A nanobody against a bacterial four helix bundle protein: notes on mutations at the interface

The target was a four helix bundle protein from bacteria, and the sequence used may be only one domain of it. The binder was a nanobody, a single antibody domain that reaches its target mainly through three loops, CDR1, CDR2 and CDR3. Every structure and every outcome described here was computed, not measured in a laboratory. Residues are numbered sequentially along each chain as shown.

Target sequence: MKDFRELKCWQACRELQLFVVKKVVPLLPKEEKYRLVDQIVRAARSTTANIAEGYGRYHYLDNAKFCSNSRGSSYEVLDRLQAARDEELISEETFKEGEVLVWDAVKITNGYMNYLKKAKDPNA

Starting nanobody sequence: QVQLQESGGGLVQAGGSLRLSCAASGNSISYYTMGWYRQAPGKEREFVAAIYLLGNTKYADSVKGRFTISRDNAKNTVYLQMNSLKPEDTAVYYCASSAGQYWGQGTQVTVSS

This is the structural model for those sequences.
């Protein structure tokens, strides 16, 4: 049985989520725990969660709407990384790594959304 | 969950080349960002190279132009081609996935003058 964890877009979002949690959060000051840390972690976790919820939807176009929400959360992660870089909380190197992961998530999610919009929906 | 095992390390003269291999089992490397790190005696582990899901690569400044990361999904293996080796490259080299979620055991590279 195929499940959402086999989706390339979910895998790309998971790599982004793990990067945020494992590499970015430890670099942020403790004072940011309920501010920048909370914001970026929620956005990162929403990237995978929205893919999974969309996969559970009956209609392909409903699924695509959740994938669009996931993409929005990927952009939110990019914005929060930019803020961290601008405030000198992370290095340029760390920011650039995050950019690669965000763009991978966005590109792969767009590909899946295109499939969902063009494919014959067996539930339509 | 993925298990990683490095090989291909050894002793080499400065200016020489080595190719490290990282064999993966338990899951496909195509699911993960894959990377190489290294740790010299008395120093912290440092980033060397990464290859991302769409094939983009990143390198530490100290190895740019000399090292190349690649992967072969059919063999479930990641490679690090190391050219123009310097004594400063002497370290234990580690394969890792997903920003260090999973690590190999390491392989020793020693570059003599």
């Amino acid at each position: 049985m195929k499940d959402f964890r086999e989706l390339k877009c979910w895998q790309a979002c998971r790599e982004l989520q793990l990067f945020v949690v494992k590499k970015v959060v430890p670099l942020l000051p403790k004072e940011e725990k309920y501010r920048l840390v909370d914001q970026i972690v929620r956005a990162a976790r929403s990237t995978t969660a929205n893919i999974a919820e969309g996969y559970g939807r009956y209609h392909y176009l409903d699924n695509a709407k959740f994938c669009s929400n996931s993409r929005g959360s990927s952009y939110e992660v990019l914005d929060r990384l930019q803020a961290a870089r601008d405030e000198e909380l992370i290095s340029e190197e760390t920011f650039k790594e995050g950019e690669v992961l965000v763009w991978d998530a966005v590109k792969i999610t767009n590909g899946y959304m295109n499939y969902l919009k063009k494919a014959k929906d067996p539930n339509a | 969950q993925v298990q990683l095992q490095e090989s291909g390390g050894g002793l080499v003269q400065a200016g020489g080349s080595l190719r490290l291999s990282c064999a993966a089992s338990g899951n496909s490397i195509s699911y993960y960002t894959m990377g190489w790190y290294r740790q010299a005696p008395g120093k912290e582990r440092e980033f060397v190279a990464a290859i991302y899901l769409l094939g983009n690569t990143k390198y530490a400044d100290s190895v740019k132009g000399r090292f190349t990361i690649s992967r072969d999904n059919a063999k479930n293996t990641v490679y690090l081609q190391m050219n123009s080796l310097k004594p400063e490259d002497t370290a234990v080299y580690y394969c890792a996935s997903s920003a260090g979620q999973y690590w190999g055991q390491g392989t020793q590279v020693t570059v003599s003058s």

The site lay on the target's helices, along two stretches: Lys8 to Lys23, and Glu93 to Ile108. It was a mixed surface. Ala12, Leu18, Phe19, Val100, Leu101 and Ile108 offered greasy patches, while Lys8, Arg14, Lys22, Lys23, Lys96 and Lys107 carried positive charge and Glu15, Glu93, Glu97 and Asp104 negative charge.

In the starting model, the binder's CDR1 met the first stretch: Tyr31 lay against Gln11, Tyr32 against Arg14, and Thr33 hydrogen-bonded to Glu15. In CDR2, Tyr52 covered Glu97, Val100 and Leu101, Leu53 sat on Ala12 and Glu15, and Leu54 reached Asp104, Lys107 and Ile108. In CDR3, Ser98 hydrogen-bonded to Glu15. Mutations were tried one at a time, each on the best design so far, called the parent.

The first step was serine 98 to leucine, in CDR3. Ser98 was small and polar, and it hydrogen-bonded to the target's Glu15. Predicted annotation for serine 98 to leucine: strongly affinity-reducing. The parent stayed as it was. The model found no dependable placement for the variant, so there were no new contacts to read. A likely reason is that leucine's side chain cannot hydrogen-bond to Glu15.

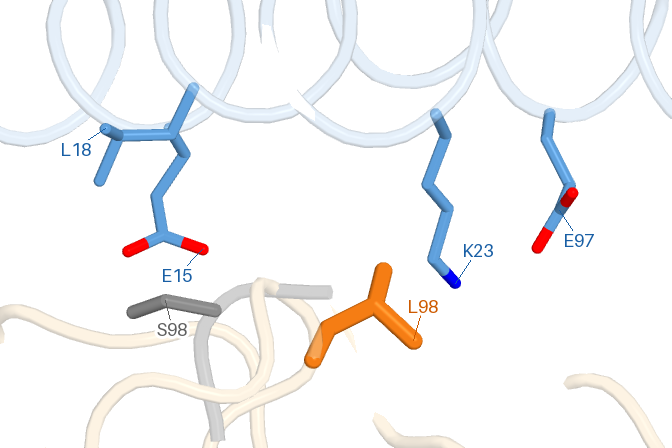
Close-up of serine 98 to leucine, with the old side chain in gray, the new one in orange and the target's Glu15, Leu18, Lys23 and Glu97 in blue. The close-ups each come from a single predicted structure, whose polar contacts are dashed; only those that persist from model to model count as bonds in the text.

The next step was tyrosine 52 to histidine, in CDR2. Tyr52 spread its ring over the target's Glu97, Val100 and Leu101. Logged tyrosine 52 to histidine. Predicted affinity for the target: much worsened. The parent was kept. Again no trustworthy pose emerged. Histidine's smaller, more polar ring probably covered the greasy part of this patch less well.

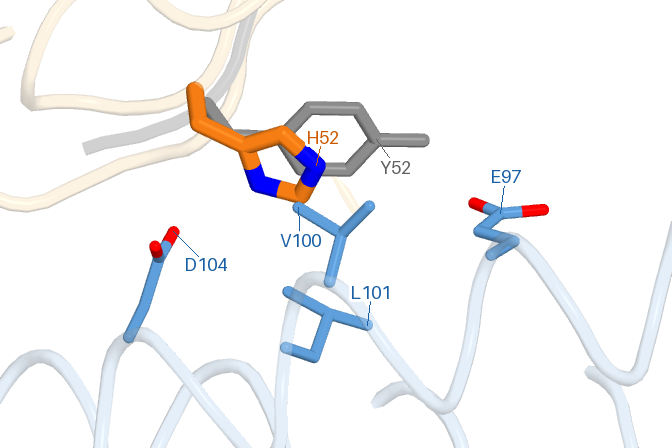
Close-up of tyrosine 52 to histidine, the variant laid onto the earlier design's pose, with the target's Glu97, Val100, Leu101 and Asp104.

Then came tyrosine 32 to lysine, in CDR1, where Tyr32 had rested on the target's Arg14. Relative to the parent, tyrosine 32 to lysine was predicted to make the interaction with the target stronger. The mutation was carried forward. Lys32 now lay against Glu15, though its charge also sat close to the like charge of Arg14. Nearby, Tyr31 gained contact with Lys8 and Ile108 but lost a backbone hydrogen bond to Arg14, and the backbone of Leu53 gained one to Asp104. The attraction between lysine and Glu15 may have outweighed the repulsion from Arg14.

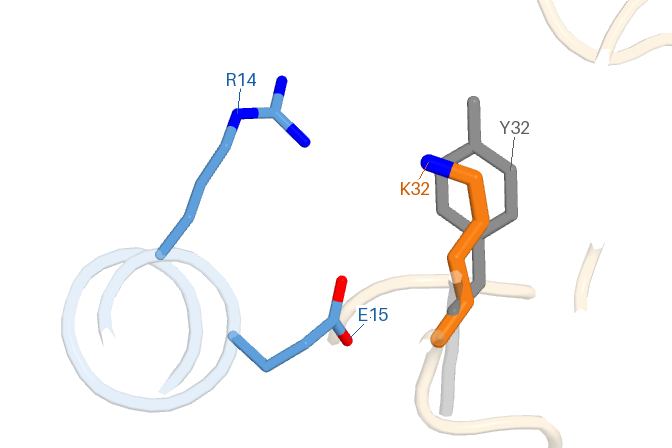
Close-up of tyrosine 32 to lysine, with the target's Arg14 and Glu15.

Position 98 came up again with serine 98 to aspartate. The parent's Ser98 still hydrogen-bonded to the target's Glu15. Predicted annotation for serine 98 to aspartate: strongly affinity-reducing. The parent was unchanged. The variant had no reliable modelled pose. Aspartate is polar, unlike leucine, but its negative charge would probably be repelled by Glu15.

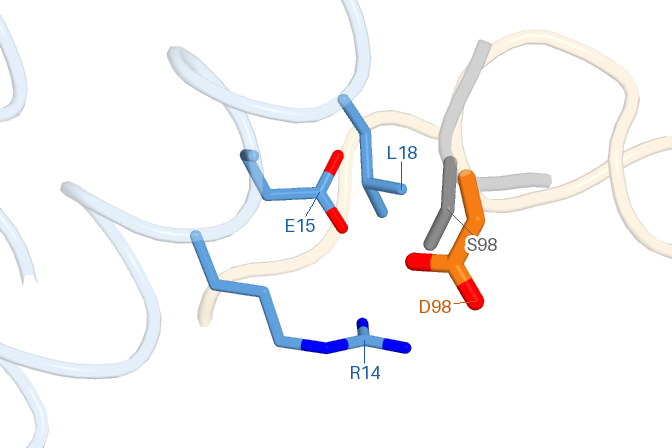
Close-up of serine 98 to aspartate, with the target's Arg14, Glu15 and Leu18.

The following step was leucine 54 to isoleucine, in CDR2. Leu54 touched the target's Asp104, Lys107 and Ile108. Logged leucine 54 to isoleucine. Predicted affinity for the target: much worsened. The parent stayed. No pose could be trusted here either. The two side chains are equally greasy and equal in size, so the difference probably lay in shape, since isoleucine branches closer to the backbone.

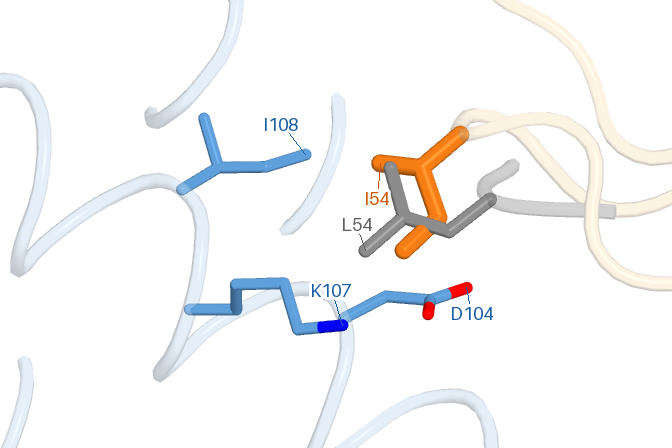
Close-up of leucine 54 to isoleucine, with the target's Asp104, Lys107 and Ile108.

Glutamine 101 to glutamate was tried next, in CDR3. Gln101 lay against the target's Leu18 and Lys22. Relative to the parent, glutamine 101 to glutamate was predicted to make the interaction with the target stronger. It was carried forward, alongside Lys32. Glu101 formed a salt bridge with Arg14. The new negative charge probably suited this positively charged corner of the target better than a neutral side chain did.

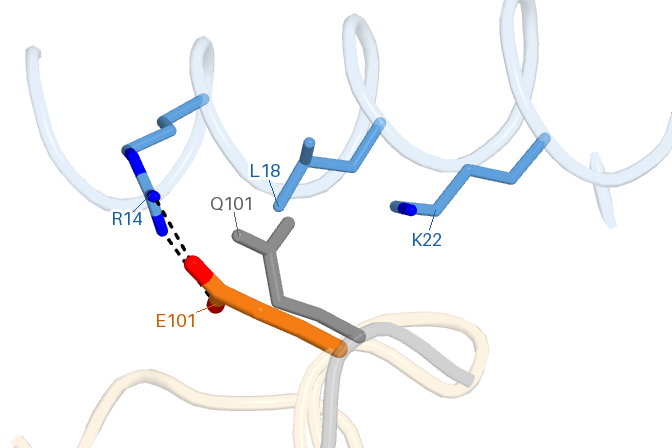
Close-up of glutamine 101 to glutamate, with the target's Arg14, Leu18 and Lys22.

Tyrosine 52 to phenylalanine removed just one hydroxyl group. In the parent, Tyr52 hydrogen-bonded to the target's Glu97 as well as covering Glu97, Val100 and Leu101. Predicted annotation for tyrosine 52 to phenylalanine: strongly affinity-reducing. The parent was kept. Phe52 covered the same three residues, but without the hydrogen bond. Leu53 also lost its contacts with Asp104, and Tyr31 its contact with Ile108, while the backbone of Ser98 gained a hydrogen bond to Lys23. The missing hydroxyl is the likeliest root of the loss.

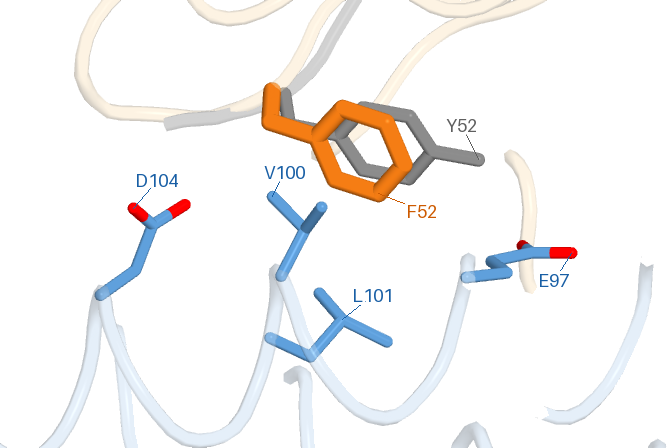
Close-up of tyrosine 52 to phenylalanine, with the target's Glu97, Val100, Leu101 and Asp104.

Next was leucine 53 to isoleucine, in CDR2. Leu53 touched the target's Ala12, Glu15 and Asp104, and its backbone hydrogen-bonded to Asp104. Logged leucine 53 to isoleucine. Predicted affinity for the target: maintained. With no gain, the parent stayed. Ile53 kept Ala12 and Glu15 but lost both contacts with Asp104. A similar greasy side chain over Ala12 was perhaps enough to hold the balance.

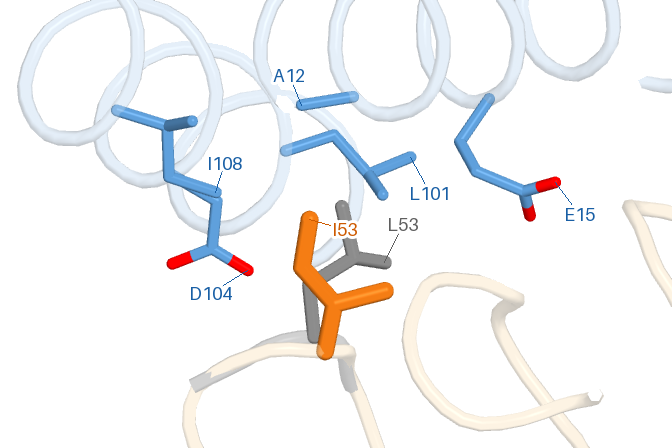
Close-up of leucine 53 to isoleucine, with the target's Ala12, Glu15, Leu101, Asp104 and Ile108.

Tyrosine 52 to serine was a more drastic cut. Tyr52 still combined its hydrogen bond to the target's Glu97 with cover over Glu97, Val100 and Leu101. Relative to the parent, tyrosine 52 to serine was predicted to make the interaction with the target much weaker. The parent was unchanged. The model could not place the variant with confidence. Serine keeps a hydroxyl but has no ring to cover the patch.

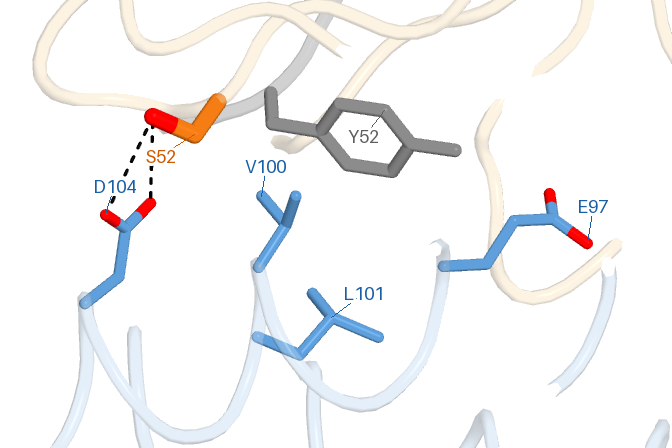
Close-up of tyrosine 52 to serine, with the target's Glu97, Val100, Leu101 and Asp104.

Lysine 32 to tyrosine put back the starting residue, now in the presence of Glu101. Lys32 lay against the target's Glu15, near Arg14. Predicted annotation for lysine 32 to tyrosine: strongly affinity-reducing. The parent kept its lysine. Tyr32 only grazed Glu15, and contacts made by Tyr31, Tyr37 and Leu53 with Ile108, Lys23 and Asp104 disappeared. This agrees with the earlier step: a positive charge beside Glu15 seemed to be worth more than a ring.

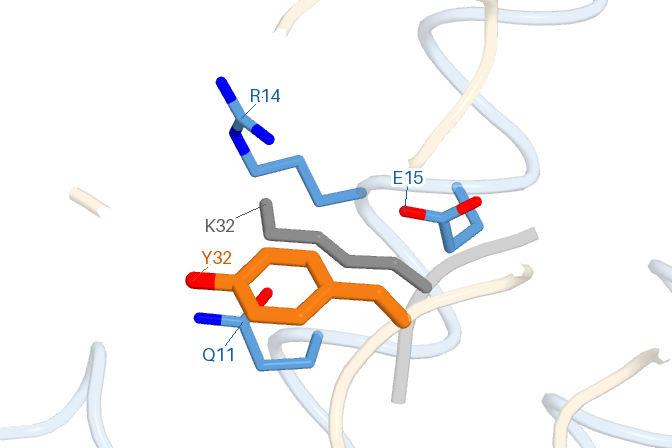
Close-up of lysine 32 to tyrosine, with the target's Gln11, Arg14 and Glu15.

Leucine 54 to lysine tested a charge at the tip of CDR2, where Leu54 touched the target's Asp104, Lys107 and Ile108. Logged leucine 54 to lysine. Predicted affinity for the target: much worsened. The parent stayed. Lys54 kept Asp104 and Ile108 but lost Lys107, whose like charge probably made it a poor neighbor.

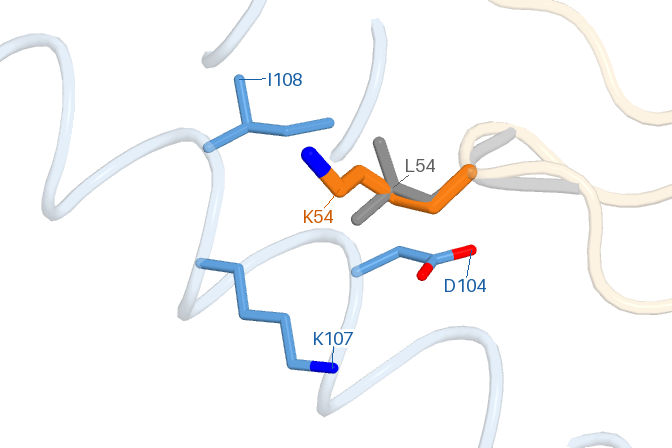
Close-up of leucine 54 to lysine, with the target's Asp104, Lys107 and Ile108.

In CDR1, tyrosine 31 to aspartate followed. Tyr31 lay across the target's Lys8, Gln11 and Ile108. Relative to the parent, tyrosine 31 to aspartate was predicted to make the interaction with the target much weaker. The parent was kept. No firm pose was found. A negative charge might have been expected to suit Lys8, so the loss more likely came from giving up tyrosine's broad surface.

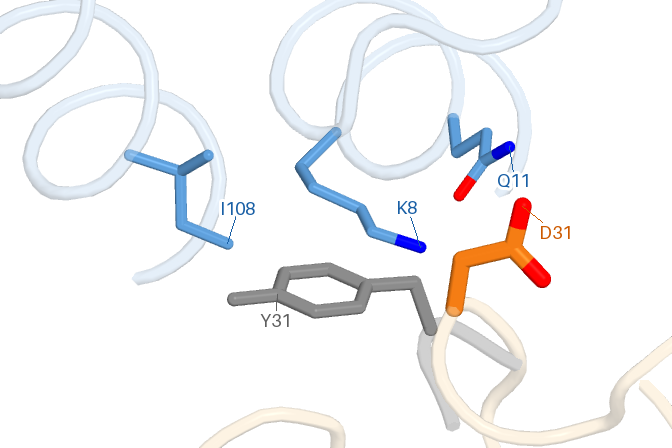
Close-up of tyrosine 31 to aspartate, the variant laid onto the earlier design's pose, with the target's Lys8, Gln11 and Ile108.

The next step, lysine 58 to leucine, lay at the far end of CDR2. Lys58 hydrogen-bonded to the backbone of the target's Glu93. Predicted annotation for lysine 58 to leucine: affinity-enhancing. The mutation joined Lys32 and Glu101 in the parent. Leu58 settled on Lys96, Glu97 and Val100. Phe47 gained contact with Glu93 and Glu97, and Ala99 with Phe19, though Tyr52 lost its hydrogen bond to Glu97 and Leu53 its packing on Asp104. Greasy contact, including that with Val100, probably repaid the lost hydrogen bonds.

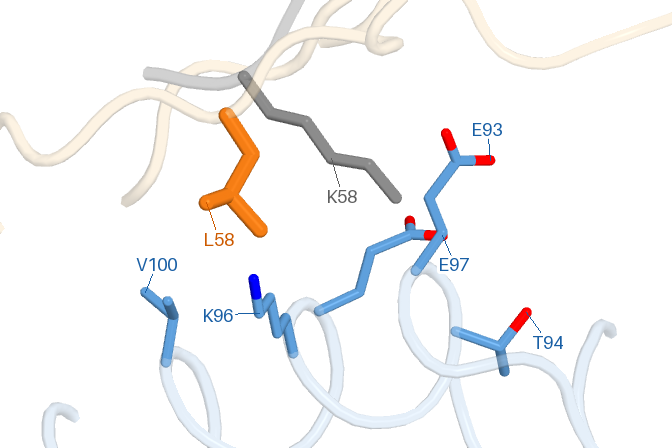
Close-up of lysine 58 to leucine, with the target's Glu93, Thr94, Lys96, Glu97 and Val100.

Tyrosine 31 to arginine returned to CDR1, where Tyr31 now touched the target's Lys8 and Gln11. Logged tyrosine 31 to arginine. Predicted affinity for the target: maintained. The parent stayed. Arg31 still lay on both residues and hydrogen-bonded to Gln11 and to the backbone of Glu6, but it sat near the like charge of Lys8, and Tyr37 and Ala99 lost contacts with Lys23. The gains and losses appear to have cancelled.

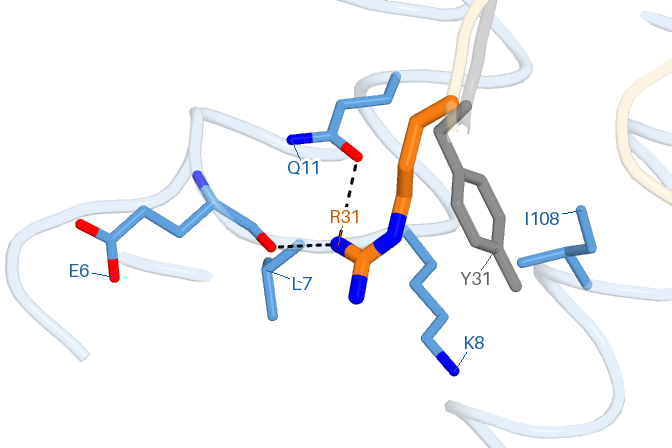
Close-up of tyrosine 31 to arginine, with the target's Glu6, Leu7, Lys8, Gln11 and Ile108.

Tyrosine 52 to serine was then repeated on the new parent, where Tyr52 covered the target's Glu97, Val100 and Leu101. Relative to the parent, tyrosine 52 to serine was predicted to make the interaction with the target much weaker. The parent was unchanged. This time a pose could be read: Ser52 hydrogen-bonded to Asp104, and Lys32 formed a salt bridge with Glu15. Neither seemed to make up for the lost ring.

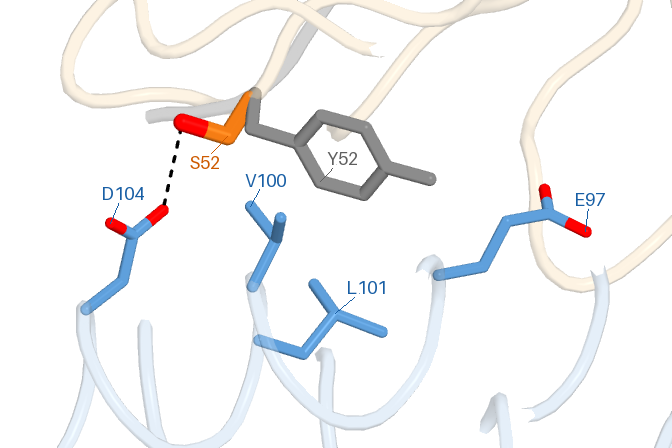
Close-up of tyrosine 52 to serine in the later parent, with the target's Glu97, Val100, Leu101 and Asp104.

Tyrosine 31 to isoleucine kept a greasy side chain but removed the ring that touched the target's Lys8 and Gln11. Predicted annotation for tyrosine 31 to isoleucine: strongly affinity-reducing. The parent stayed. Ile31 held no lasting contact with the target, and Thr33 and Leu53 each lost a contact with Glu15. New hydrogen bonds from Tyr37 to Glu97 and Asn56 to Asp104 did not compensate. Isoleucine was probably too short to reach.

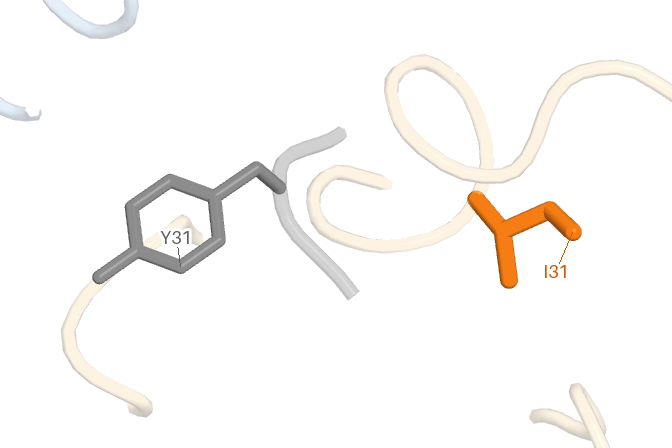
Close-up of tyrosine 31 to isoleucine, the old binder laid onto the new pose, with no target residue close enough to be drawn.

Leucine 54 to tryptophan tested bulk where Leu54 touched the target's Asp104, Lys107 and Ile108. Logged leucine 54 to tryptophan. Predicted affinity for the target: much worsened. The parent was kept. Trp54 held Asp104 and Ile108 but not Lys107, while Leu58 lost Val100 and the backbone of Leu53 lost its hydrogen bond to Asp104. The larger side chain probably pushed its neighbors out of place.

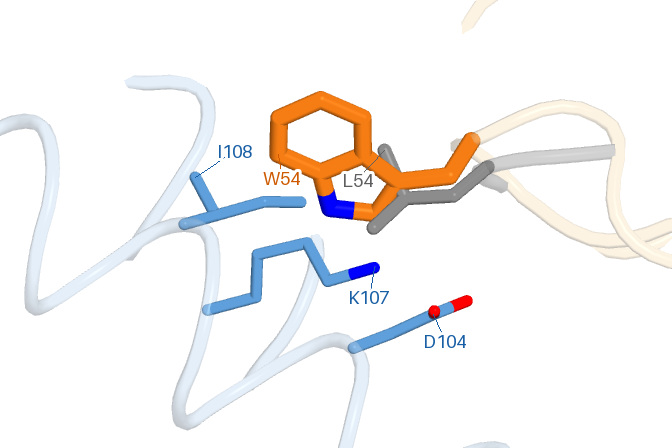
Close-up of leucine 54 to tryptophan, with the target's Asp104, Lys107 and Ile108.

Tyrosine 52 to arginine placed a positive charge where Tyr52 covered the target's Glu97, Val100 and Leu101. Relative to the parent, tyrosine 52 to arginine was predicted to make the interaction with the target much weaker. The parent was unchanged. No convincing pose was found. Attraction to Glu97 was possible in principle, but arginine probably covered Val100 and Leu101 poorly.

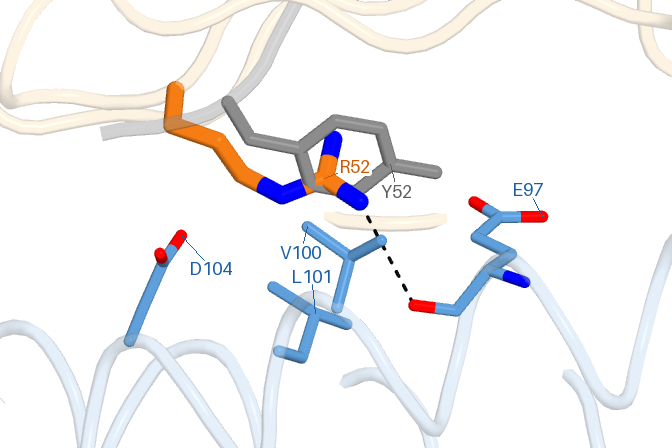
Close-up of tyrosine 52 to arginine, with the target's Glu97, Val100, Leu101 and Asp104.

The last step was leucine 54 to threonine, at the same contact with the target's Asp104, Lys107 and Ile108. Predicted annotation for leucine 54 to threonine: affinity-reducing, though less severely than the other mutations tried there. The parent stayed. Thr54 gained a hydrogen bond to Asp104 but lost Lys107, and contacts made by Tyr31, Tyr37 and Leu58 fell away. The smaller side chain probably filled the site less well.

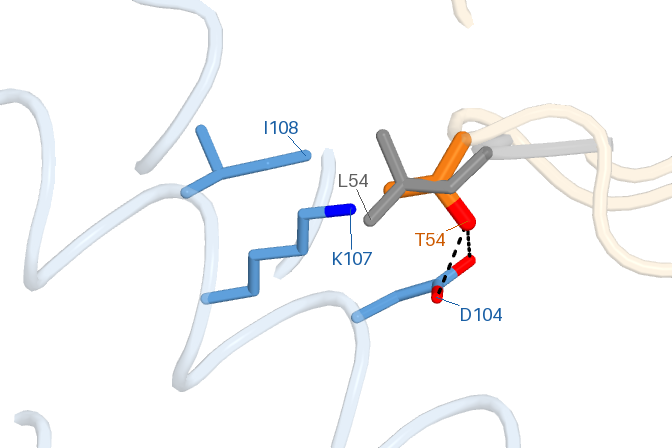
Close-up of leucine 54 to threonine, with the target's Asp104, Lys107 and Ile108.

The best design was therefore the starting nanobody with three mutations: tyrosine 32 to lysine, glutamine 101 to glutamate and lysine 58 to leucine. Its predicted affinity was far better than that of the start, and its modelled interface was confident.

Final nanobody sequence: QVQLQESGGGLVQAGGSLRLSCAASGNSISYKTMGWYRQAPGKEREFVAAIYLLGNTLYADSVKGRFTISRDNAKNTVYLQMNSLKPEDTAVYYCASSAGEYWGQGTQVTVSS

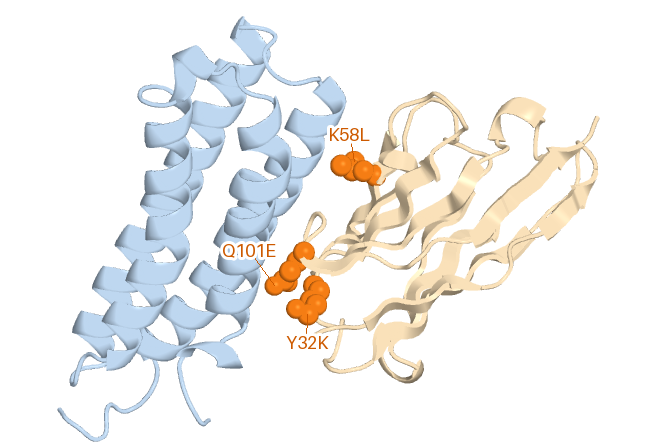
The whole final complex, with the target in pale blue, the binder in pale orange and the side chains that differ from the start as orange spheres.

What does this target want from a binder? The predictions favor a tyrosine at position 52, over Glu97, Val100 and Leu101. Phenylalanine, histidine, serine and arginine all lost heavily there, so neither a ring nor a hydroxyl alone was enough. Position 54 favored leucine itself, against Asp104, Lys107 and Ile108; a branched, charged, bulkier or smaller polar side chain did worse. Position 53 was more forgiving, since isoleucine did about as well as leucine.

At position 31 the predictions favor a long side chain that can lie along Lys8 and Gln11. Tyrosine and arginine ranked about equally, while aspartate and isoleucine are best avoided. Position 98 favored a small serine near Glu15, over either a greasy or a negatively charged replacement.

Charge mattered most around Arg14 and Glu15. A lysine at position 32 was favored over tyrosine in both directions of the test, and a glutamate at position 101, facing Arg14 and Lys22, over glutamine. At position 58, a greasy leucine against Lys96, Glu97 and Val100 was favored over lysine. Positions 101 and 58 were each tested with a single mutation, and neighboring contacts often shifted too, so the reasons given for them remain inferences.